# Interface edits in a nanobody designed against 4-hydroxybenzoyl-CoA thioesterase

The target is 4-hydroxybenzoyl-CoA thioesterase from Micrococcaceae.

Target sequence: MARIVVDVPMRWGDMDAYGHINNVNSVRLMEEARVHALGVPGGTGREGVPAPATFLNDVSPSTQVLVVDHRVRYLSPLEYRNVPVRVEVWIANIKAASFDVCYEFFDPVENTLCIKASTTLAFFSTETQRLLRISSDEKRRMERFSGPPVFGERKSS

Starting nanobody, numbered sequentially along the chain: QVQLQESGGGLVQAGGSLRLSCTTSGFTFSSYRMSWFRQAPGEEREFVGAIDWNDGRTDYADSVKGRFTISRDNAKNTFYLQMNSLKTEDTAVYYCAKPKYSIIAKEADFFDYWGQGTQVTVSS

The two are predicted to dock like this:
């Protein structure tokens, strides 16, 4: 079981008046961490360095990656440090047609846990207009990066 | 080119102590979680412990907790394994390892670069 560590640059302009990263911008940081860890979605750019877990960039041309849900819990303010924020990224709740991406954000100087978050992703076929089942090969690859859900177990849907 | 070199191995009596060093070059050492593994004859490489880059957080295999301590010196691109209260079961070749990506992992196949290994032999 592994967690991918991504250094995501913070922007000076993302701060509120008290020098903390505005809570709205946490979702932008989540997106950047997710793309670095799991790959650039196919057809949306060209990677300079391969991602550790290439779940997003291997989908077929008729497949879209959908963000179904985000959950964010702010444990302490994320301070601007003019160095990248450390984000730990892993997988949880692998289901027939969806999985969760989990995040923990750490202050890069004090290493304090600032934010817990999750994103539920699903694969959608534009050809059949239906959610796609995650293959057993894909599930096996995901298990190497899987761990406990960041907010604990969710009820099955 | 990434290089890792272990030193400090040798023969020691049970209950004794040794300190291993891993000197590194060819990468930004302060950006990586560094790990120690060991391999006894006929066995797979097993995780011994790791140390994070900037806060010095450590993690240890249950078999060595309380006896082994990992530390790092980022200015010298070096990290250390202090082994105390050694047991005959600790006899192995000890390796330092660097992952390809910045990753928190214990499975050996996440690690792309390994030192040559240093033998630690604990006699009864």
């Amino acid at each position: 079981m592994a967690r991918i560590v991504v250094d995501v640059p913070m922007r000076w302009g993302d701060m509120d008046a008290y020098g903390h990263i505005n809570n709205v911008n946490s979702v932008r940081l989540m997106e950047e961490a997710r793309v670095h860890a799991l790959g650039v979605p196919g057809g949306t750019g060209r990677e300079g360095v391969p991602a550790p877990a290439t779940f997003l960039n291997d989908v077929s041309p008729s497949t879209q990656v959908l963000v179904v849900d985000h959950r964010v819990r702010y444990l302490s303010p994320l301070e601007y440090r003019n160095v990248p924020v450390r984000v730990e990224v892993w997988i949880a709740n692998i289901k027939a047609a969806s999985f969760d991406v989990c995040y923990e954000f750490f202050d890069p100087v004090e290493n304090t846990l600032c934010i817990k978050a999750s994103t539920t992703l699903a694969f959608f076929s534009t050809e059949t207009q239906r959610l796609l089942r995650i293959s057993s090969d894909e599930k096996r690859r995901m298990e190497r990066f899987s761990g406990p859900p960041v907010f604990g177990e969710r009820k099955s849907s | 080119q990434v290089q890792l070199q272990e030193s400090g191995g040798g023969l020691v009596q049970a209950g004794g102590s040794l300190r291993l060093s891993c000197t590194t070059s060819g990468f930004t050492f302060s950006s990586y979680r560094m790990s120690w593994f060991r391999q006894a004859p006929g066995e797979e490489r097993e995780f011994v412990g790791a140390i994070d880059w900037n806060d010095g957080r450590t993690d240890y295999a249950d078999s060595v907790k309380g006896r082994f301590t990992i530390s790092r010196d980022n200015a010298k691109n070096t990290f250390y394994l202090q082994m105390n209260s050694l047991k005959t079961e600790d006899t192995a070749v000890y390796y330092c390892a660097k992952p390809k990506y910045s990753i928190i992992a214990k499975e050996a196949d996440f690690f792309d670069y390994w030192g040559q290994g240093t033998q630690v032999t604990v006699s009864s």

All structures and outcomes here are computed, and none rests on a binding measurement.

## 1. p.Ser102Ile and p.Glu107Gln

The starting nanobody serves as the first reference, and both edits fall in its CDR3. Ser102 lies against target Val5, a strand residue, and their backbones share a hydrogen bond. Glu107 forms a salt bridge with Arg144 on a target helix.

Predicted affinity increases, and this mutant becomes the reference. Ile102 keeps both interactions with Val5, whereas Gln107 only grazes target Met1 and Arg144. Elsewhere, binder Ser31 gains a backbone hydrogen bond to target Arg86, and binder Asn54 settles against target Asn111. A hydrophobic neighbour for Val5 may outweigh the lost salt bridge, but the two edits are not tested separately.

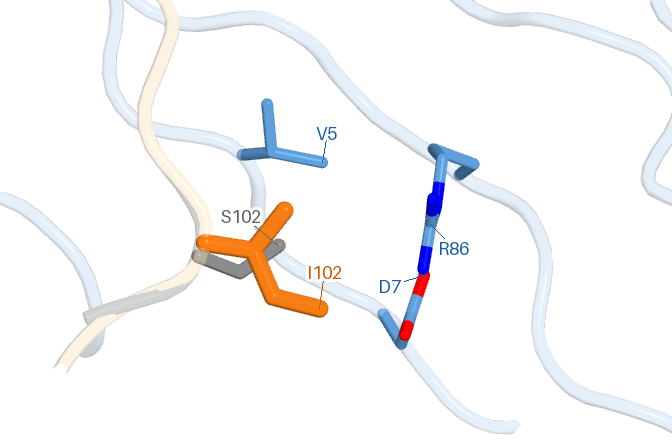
The p.Ser102Ile edit, with the old side chain in gray, the new one in orange and target Val5, Asp7 and Arg86 in blue. Here and below, any dashes link polar atoms that lie close in one sampled model; the discussion ignores those that don't recur across predictions.

## 2. p.Tyr101Phe and p.Gln107Tyr

Tyr101 of CDR3 meets a target loop, hydrogen bonding to the Pro50 backbone and resting against Pro52. Binder Gln107 has only marginal contact with target Met1 and Arg144.

The mutant is predicted to bind worse, so neither edit is kept. Phe101 retains the Pro52 contact without the hydrogen bond, and Tyr107 is as peripheral as the glutamine. The missing hydroxyl at position 101 is a plausible cause, although a cost from Tyr107 cannot be excluded.

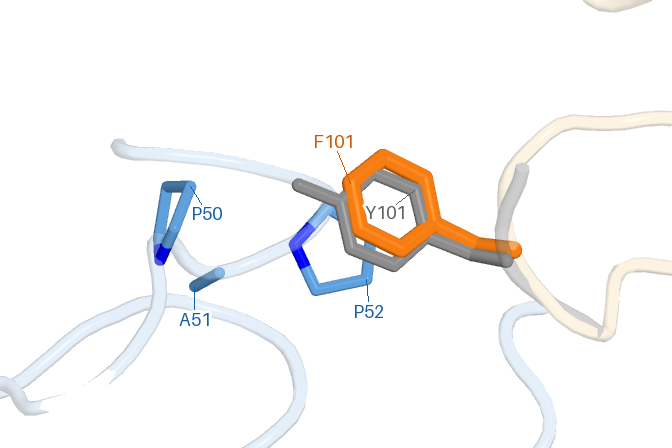
The p.Tyr101Phe edit beside target Pro50, Ala51 and Pro52.

## 3. p.Ile104Val

In CDR3, Ile104 makes a main-chain hydrogen bond with the backbone of target Arg3 and fits against target Arg3, Val5 and Glu88.

Predicted affinity decreases sharply, and the reference stands. Val104 preserves the hydrogen bond but loses the packing. The binder also loses the Asn54 contact with target Asn111 and the Tyr101 hydrogen bond to target Pro50. Valine is only one carbon smaller, which suggests that the full reach of isoleucine is needed to seat the loop.

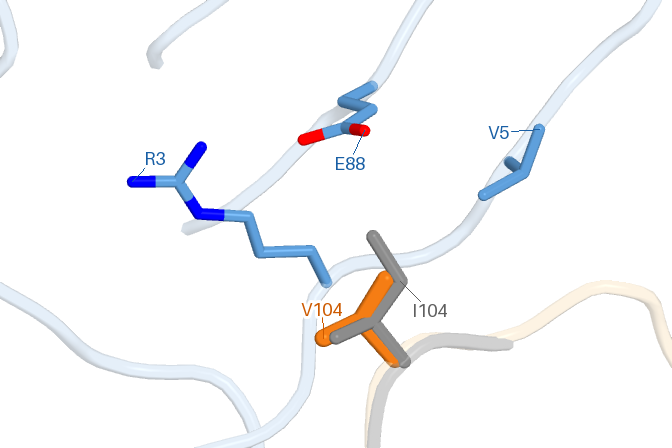
The p.Ile104Val edit with target Arg3, Val5 and Glu88.

## 4. p.Trp53Phe and p.Gln107Phe

Trp53, in CDR2, lies across the target strand residues Val5 and Arg86. Binder Gln107 just brushes target Met1 and Arg144.

This pair is predicted to bind far worse than the reference and is discarded. No reliable bound arrangement emerges, so new contacts cannot be assigned. A phenyl ring may cover the target strands less well than the larger indole, but either edit could be responsible.

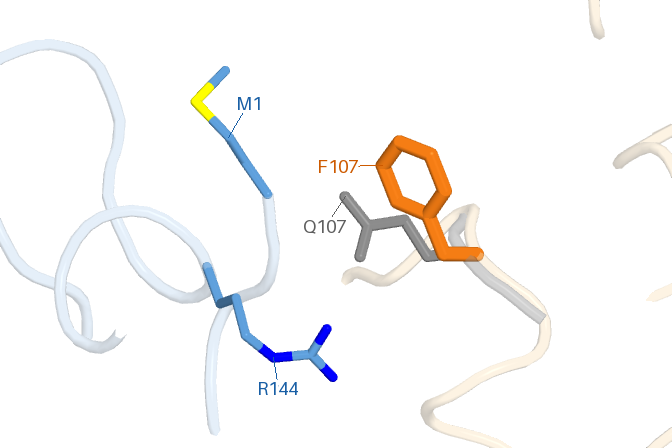
The p.Gln107Phe edit, with the mutant laid onto the reference pose near target Met1 and Arg144.

## 5. p.Asn54Ser

Asn54 of CDR2 sits against Asn111 in a target loop. The edit replaces its amide with a shorter, hydroxyl-bearing side chain.

A large decrease in predicted affinity follows, and Asn54 stays. The mutant cannot be placed on the target with confidence. Since serine is also polar, the length or amide group of asparagine may be what matters.

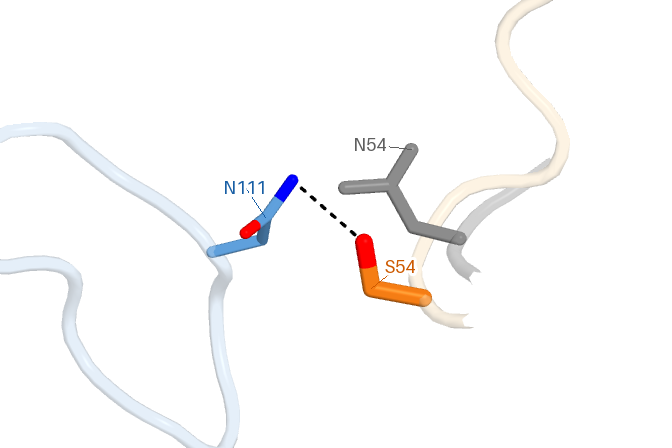
The p.Asn54Ser edit next to target Asn111.

## 6. p.Ile104Asp

Aspartate replaces binder Ile104, which contacts target Arg3, Val5 and Glu88 and pairs with the Arg3 backbone.

The mutant is predicted to bind much worse and is not carried forward. Its binding mode is uncertain. Although aspartate could in principle pair with Arg3, it removes hydrophobic surface beside Val5 and brings negative charge toward Glu88. Together with the valine result, this points to a need for sufficient nonpolar bulk.

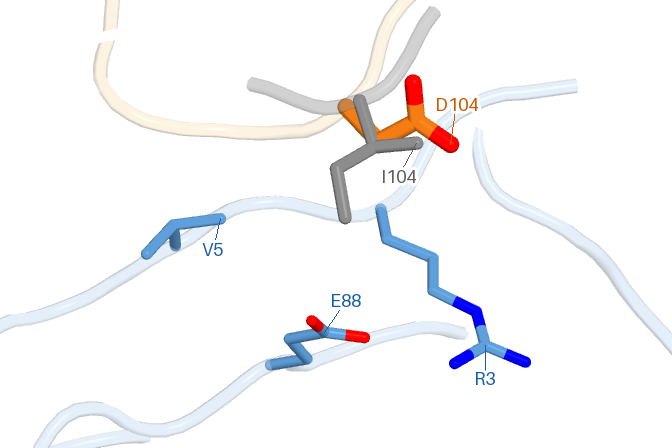
The p.Ile104Asp mutant superimposed on the reference pose, with target Arg3, Val5 and Glu88.

## 7. p.Ala105Gly

Ala105 in CDR3 rests against Ala2, near the target's N terminus. The edit removes its methyl group.

Predicted affinity decreases steeply, leaving the reference unchanged. Gly105 makes only glancing contact with target Met1 and Ala2, and binder Tyr101 loses its hydrogen bond to target Pro50. The loss of a small hydrophobic contact, combined with the backbone freedom of glycine, may loosen CDR3.

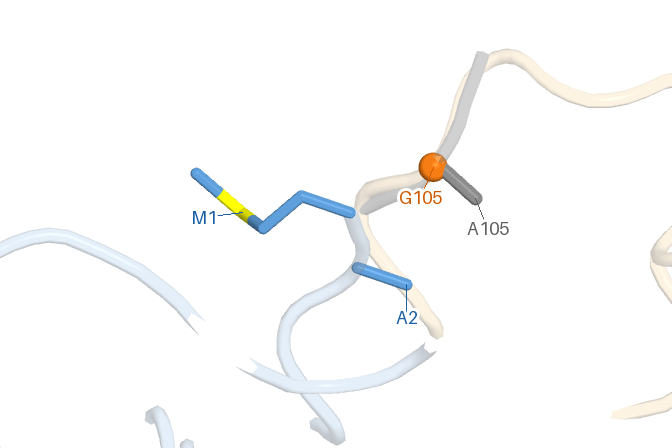
The p.Ala105Gly edit with target Met1 and Ala2.

## 8. p.Tyr101Lys

A flexible, positively charged side chain replaces binder Tyr101, which touches target Pro52 and hydrogen bonds to the backbone of target Pro50.

With lysine here, the nanobody is predicted to bind far worse, and tyrosine is retained. The complex is too uncertain to show contacts. Lysine can donate hydrogen bonds, but it lacks the flat aromatic face that often suits proline rings, which may explain the loss.

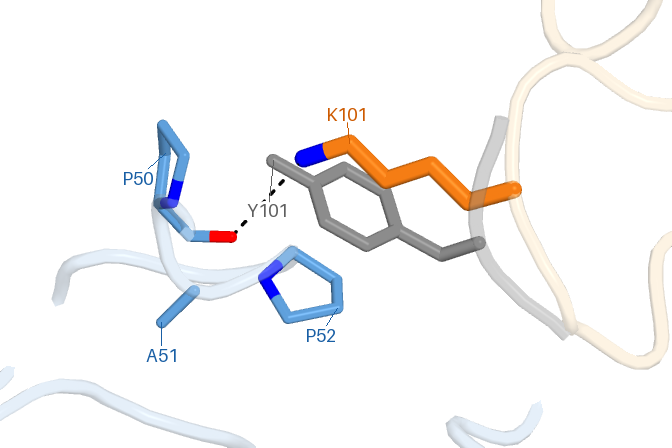
The p.Tyr101Lys edit alongside target Pro50, Ala51 and Pro52.

## 9. p.Asn54Glu

Binder Asn54, the neighbour of target Asn111, is exchanged for a longer, acidic residue.

The decrease in predicted affinity is large, and the edit is dropped. Glu54 finds no stable partner on the target. The hydrogen bond from binder Ser31 to target Arg86 disappears, as does the salt bridge between binder Arg57 and target Glu88. With both serine and glutamate faring poorly, the site appears to prefer the size and neutral amide of asparagine.

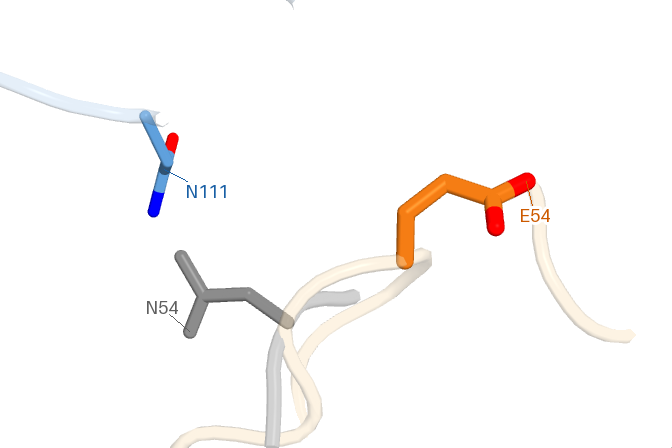
The p.Asn54Glu edit near target Asn111.

## 10. p.Trp53Asp

This edit puts a small carboxylate in place of binder Trp53, which covers target Val5 and Arg86.

The resulting nanobody is predicted to bind much worse, so the reference keeps Trp53. No dependable pose is found. Any attraction between aspartate and Arg86 seems unable to replace a broad ring lying over the valine and arginine side chains.

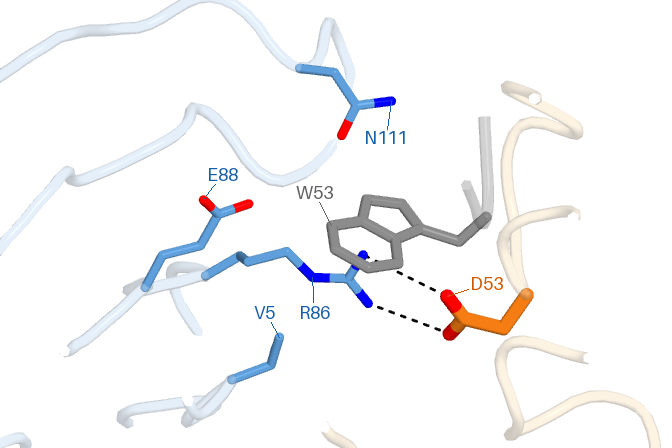
The p.Trp53Asp edit with target Val5, Arg86, Glu88 and Asn111.

## 11. p.Trp53Ser and p.Phe110Leu

Two aromatic binder residues change together. Trp53 contacts target Val5 and Arg86, while Phe110 of CDR3 lies against target Ala2 and the target helix residues Arg144 and Phe145.

Predicted affinity decreases greatly, and both edits are set aside. The nanobody's position on the target is unresolved. Reduced packing at two separate patches is a reasonable explanation, but the share of each edit is unknown.

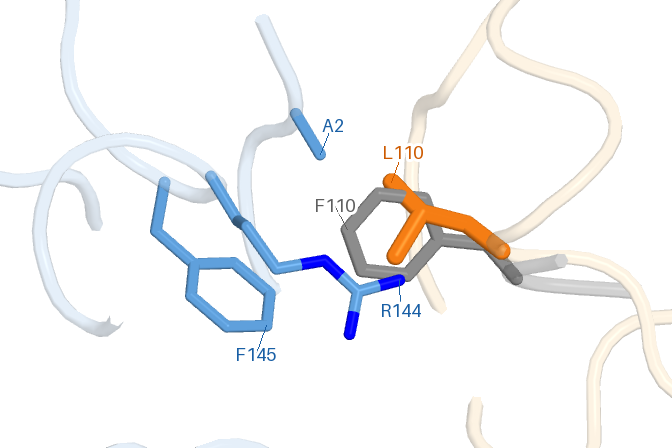
The p.Phe110Leu edit beside target Ala2, Arg144 and Phe145.

## 12. p.Ala105Gly and p.Gln107Glu

In the reference, binder Ala105 contacts target Ala2, and binder Gln107 skims target Met1 and Arg144. The second edit restores the starting glutamate.

Predicted affinity is essentially unchanged, and the reference is retained. Gly105 again scarcely reaches Met1 and Ala2, but Glu107 re-forms the salt bridge with Arg144. Because p.Ala105Gly alone is very costly in mutant 7, the glutamate appears to compensate, probably through this charge pair. Whether it would also help the reference, which has Ala105, remains untested.

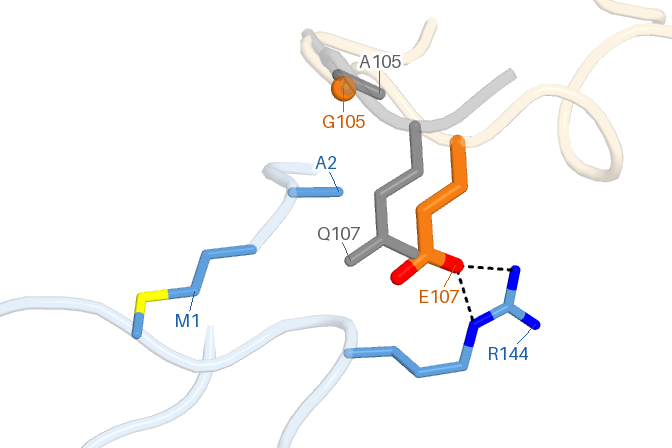
The p.Gln107Glu and p.Ala105Gly edits with target Met1, Ala2 and Arg144.

## 13. p.Ile103Leu

Ile103 of CDR3 leans on target Ala2. Leucine has the same size but branches one carbon farther from the backbone.

The mutant is predicted to bind better and becomes the reference, carrying Ile102, Leu103 and Gln107. Leu103 contacts the target strand residue Ile4 in place of Ala2, and binder Tyr101 gains contact with target Ala51. The shifted branch probably lets the side chain reach a larger hydrophobic partner.

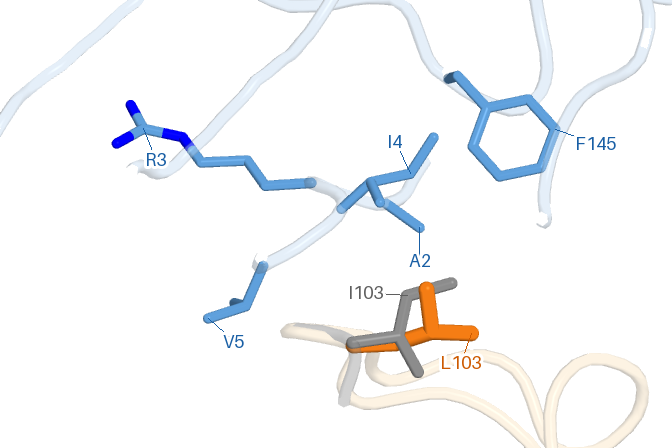
The p.Ile103Leu edit among target Ala2, Arg3, Ile4, Val5 and Phe145.

## 14. p.Asn54Ser

The edit from mutant 5 is now made in the Leu103 reference, where binder Asn54 still adjoins target Asn111.

Predicted affinity again decreases sharply, and the edit is not kept. As before, no trustworthy complex is obtained. The same result in two backgrounds suggests that improved CDR3 packing does not relieve the need for asparagine in CDR2.

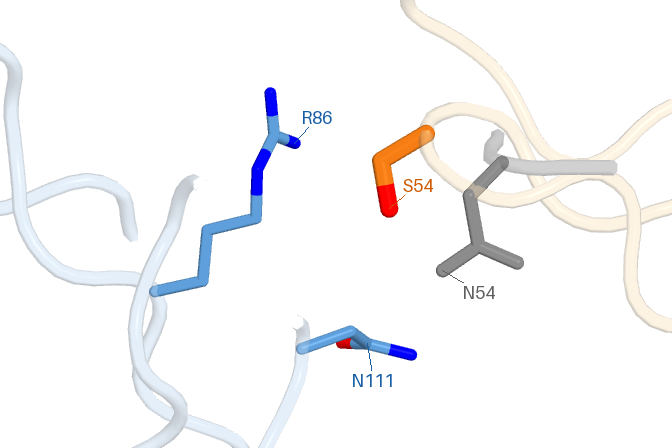
The p.Asn54Ser edit with target Arg86 and Asn111.

## 15. p.Ala105Lys and p.Phe110Tyr

Binder Ala105 and Phe110 both touch target Ala2, and Phe110 also meets target Arg144 and Phe145.

Relative to the reference, this mutant is predicted to bind far worse, and neither edit is adopted. Its contacts cannot be modelled reliably. Lysine may crowd the target's N terminus or be repelled by nearby arginines, and the tyrosine hydroxyl may fit poorly against the helix. These possibilities cannot be separated.

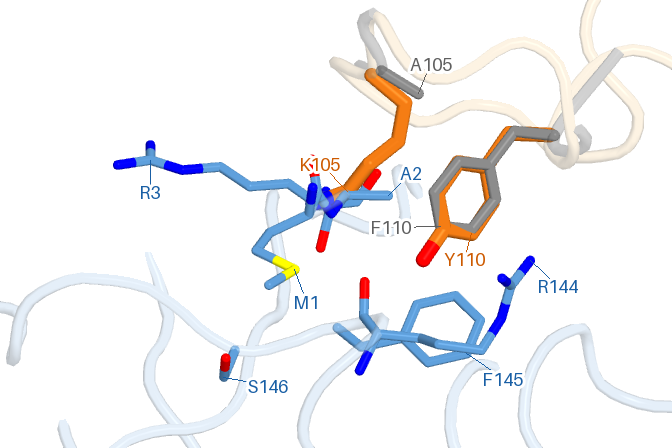
The p.Phe110Tyr and p.Ala105Lys edits laid onto the reference pose, with target Met1, Ala2, Arg3, Arg144, Phe145 and Ser146.

## 16. p.Leu103Ile and p.Phe110Arg

Binder Leu103, which contacts target Ile4, reverts to isoleucine. Arginine replaces binder Phe110, the partner of target Ala2, Arg144 and Phe145.

Predicted affinity decreases by a wide margin, and the reference stands. The mutant has no well-defined placement. Reversion presumably forfeits the gain from leucine, but mutant 1 has a defined pose with Ile103 and differs from this one only at position 110. Arg110 is therefore the likely main cause, perhaps because it removes an aromatic contact and puts positive charge near Arg144.

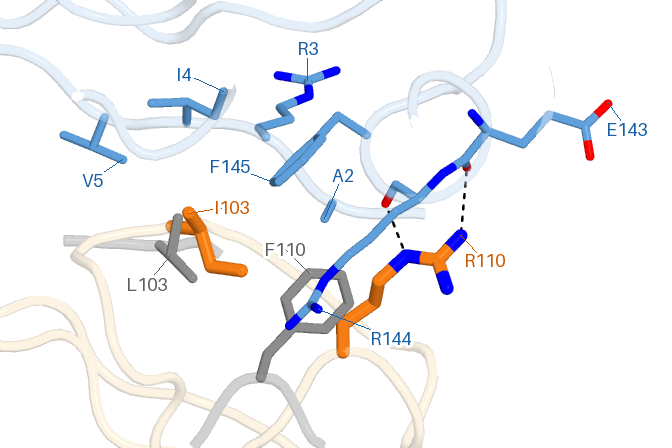
The p.Phe110Arg and p.Leu103Ile edits with target Ala2, Arg3, Ile4, Val5, Glu143, Arg144 and Phe145.

## Final design

The best design is mutant 13, which differs from the start by p.Ser102Ile, p.Ile103Leu and p.Glu107Gln. It is predicted to bind far better than the starting nanobody, and its interface is modelled with moderate confidence.

Final sequence: QVQLQESGGGLVQAGGSLRLSCTTSGFTFSSYRMSWFRQAPGEEREFVGAIDWNDGRTDYADSVKGRFTISRDNAKNTFYLQMNSLKTEDTAVYYCAKPKYILIAKQADFFDYWGQGTQVTVSS

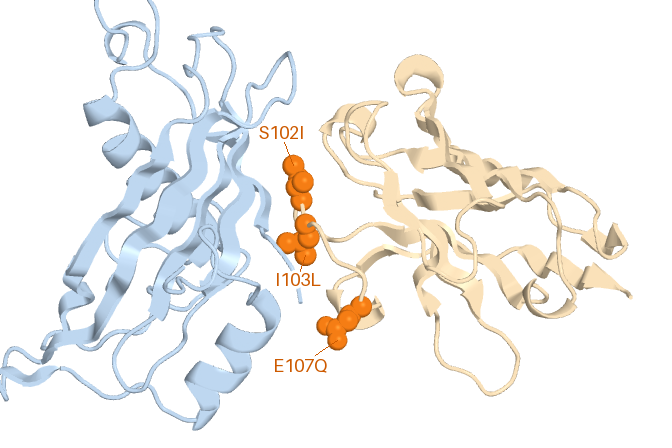
The whole final complex, with the target in pale blue, the binder in pale orange and side chains that differ from the start as orange spheres.

## What the target wants from a binder

The predictions favor a hydrophobic CDR3 running along the target's N-terminal segment, with binder positions 102 and 104 hydrogen bonded to the backbones of target Val5 and Arg3. Shape matters here: leucine is preferred to isoleucine at 103, isoleucine to valine at 104, and alanine to glycine at 105. Ile102 is favored in combination with Gln107, although Glu107, paired with target Arg144, helps when position 105 is glycine.

Around this core, the favored binder has three aromatic residues: Trp53 over target Val5 and Arg86, Tyr101 at the target's Pro50 to Pro52 loop, and Phe110 against target Ala2, Arg144 and Phe145. Polar binder residues complete the interface, with Asn54 beside target Asn111, Ser31 hydrogen bonded to target Arg86, and Arg57 and Asp109 forming salt bridges with target Glu88 and Arg144, respectively. Of these polar positions, only 54 is probed by edits.

The predictions argue against shortening the side chains at binder positions 54 and 104, or removing the methyl at 105 without compensation. Every mutant that places a charge at 53, 54, 101, 104, 105 or 110 is predicted to bind far worse, although the evidence at the last two positions comes from paired edits.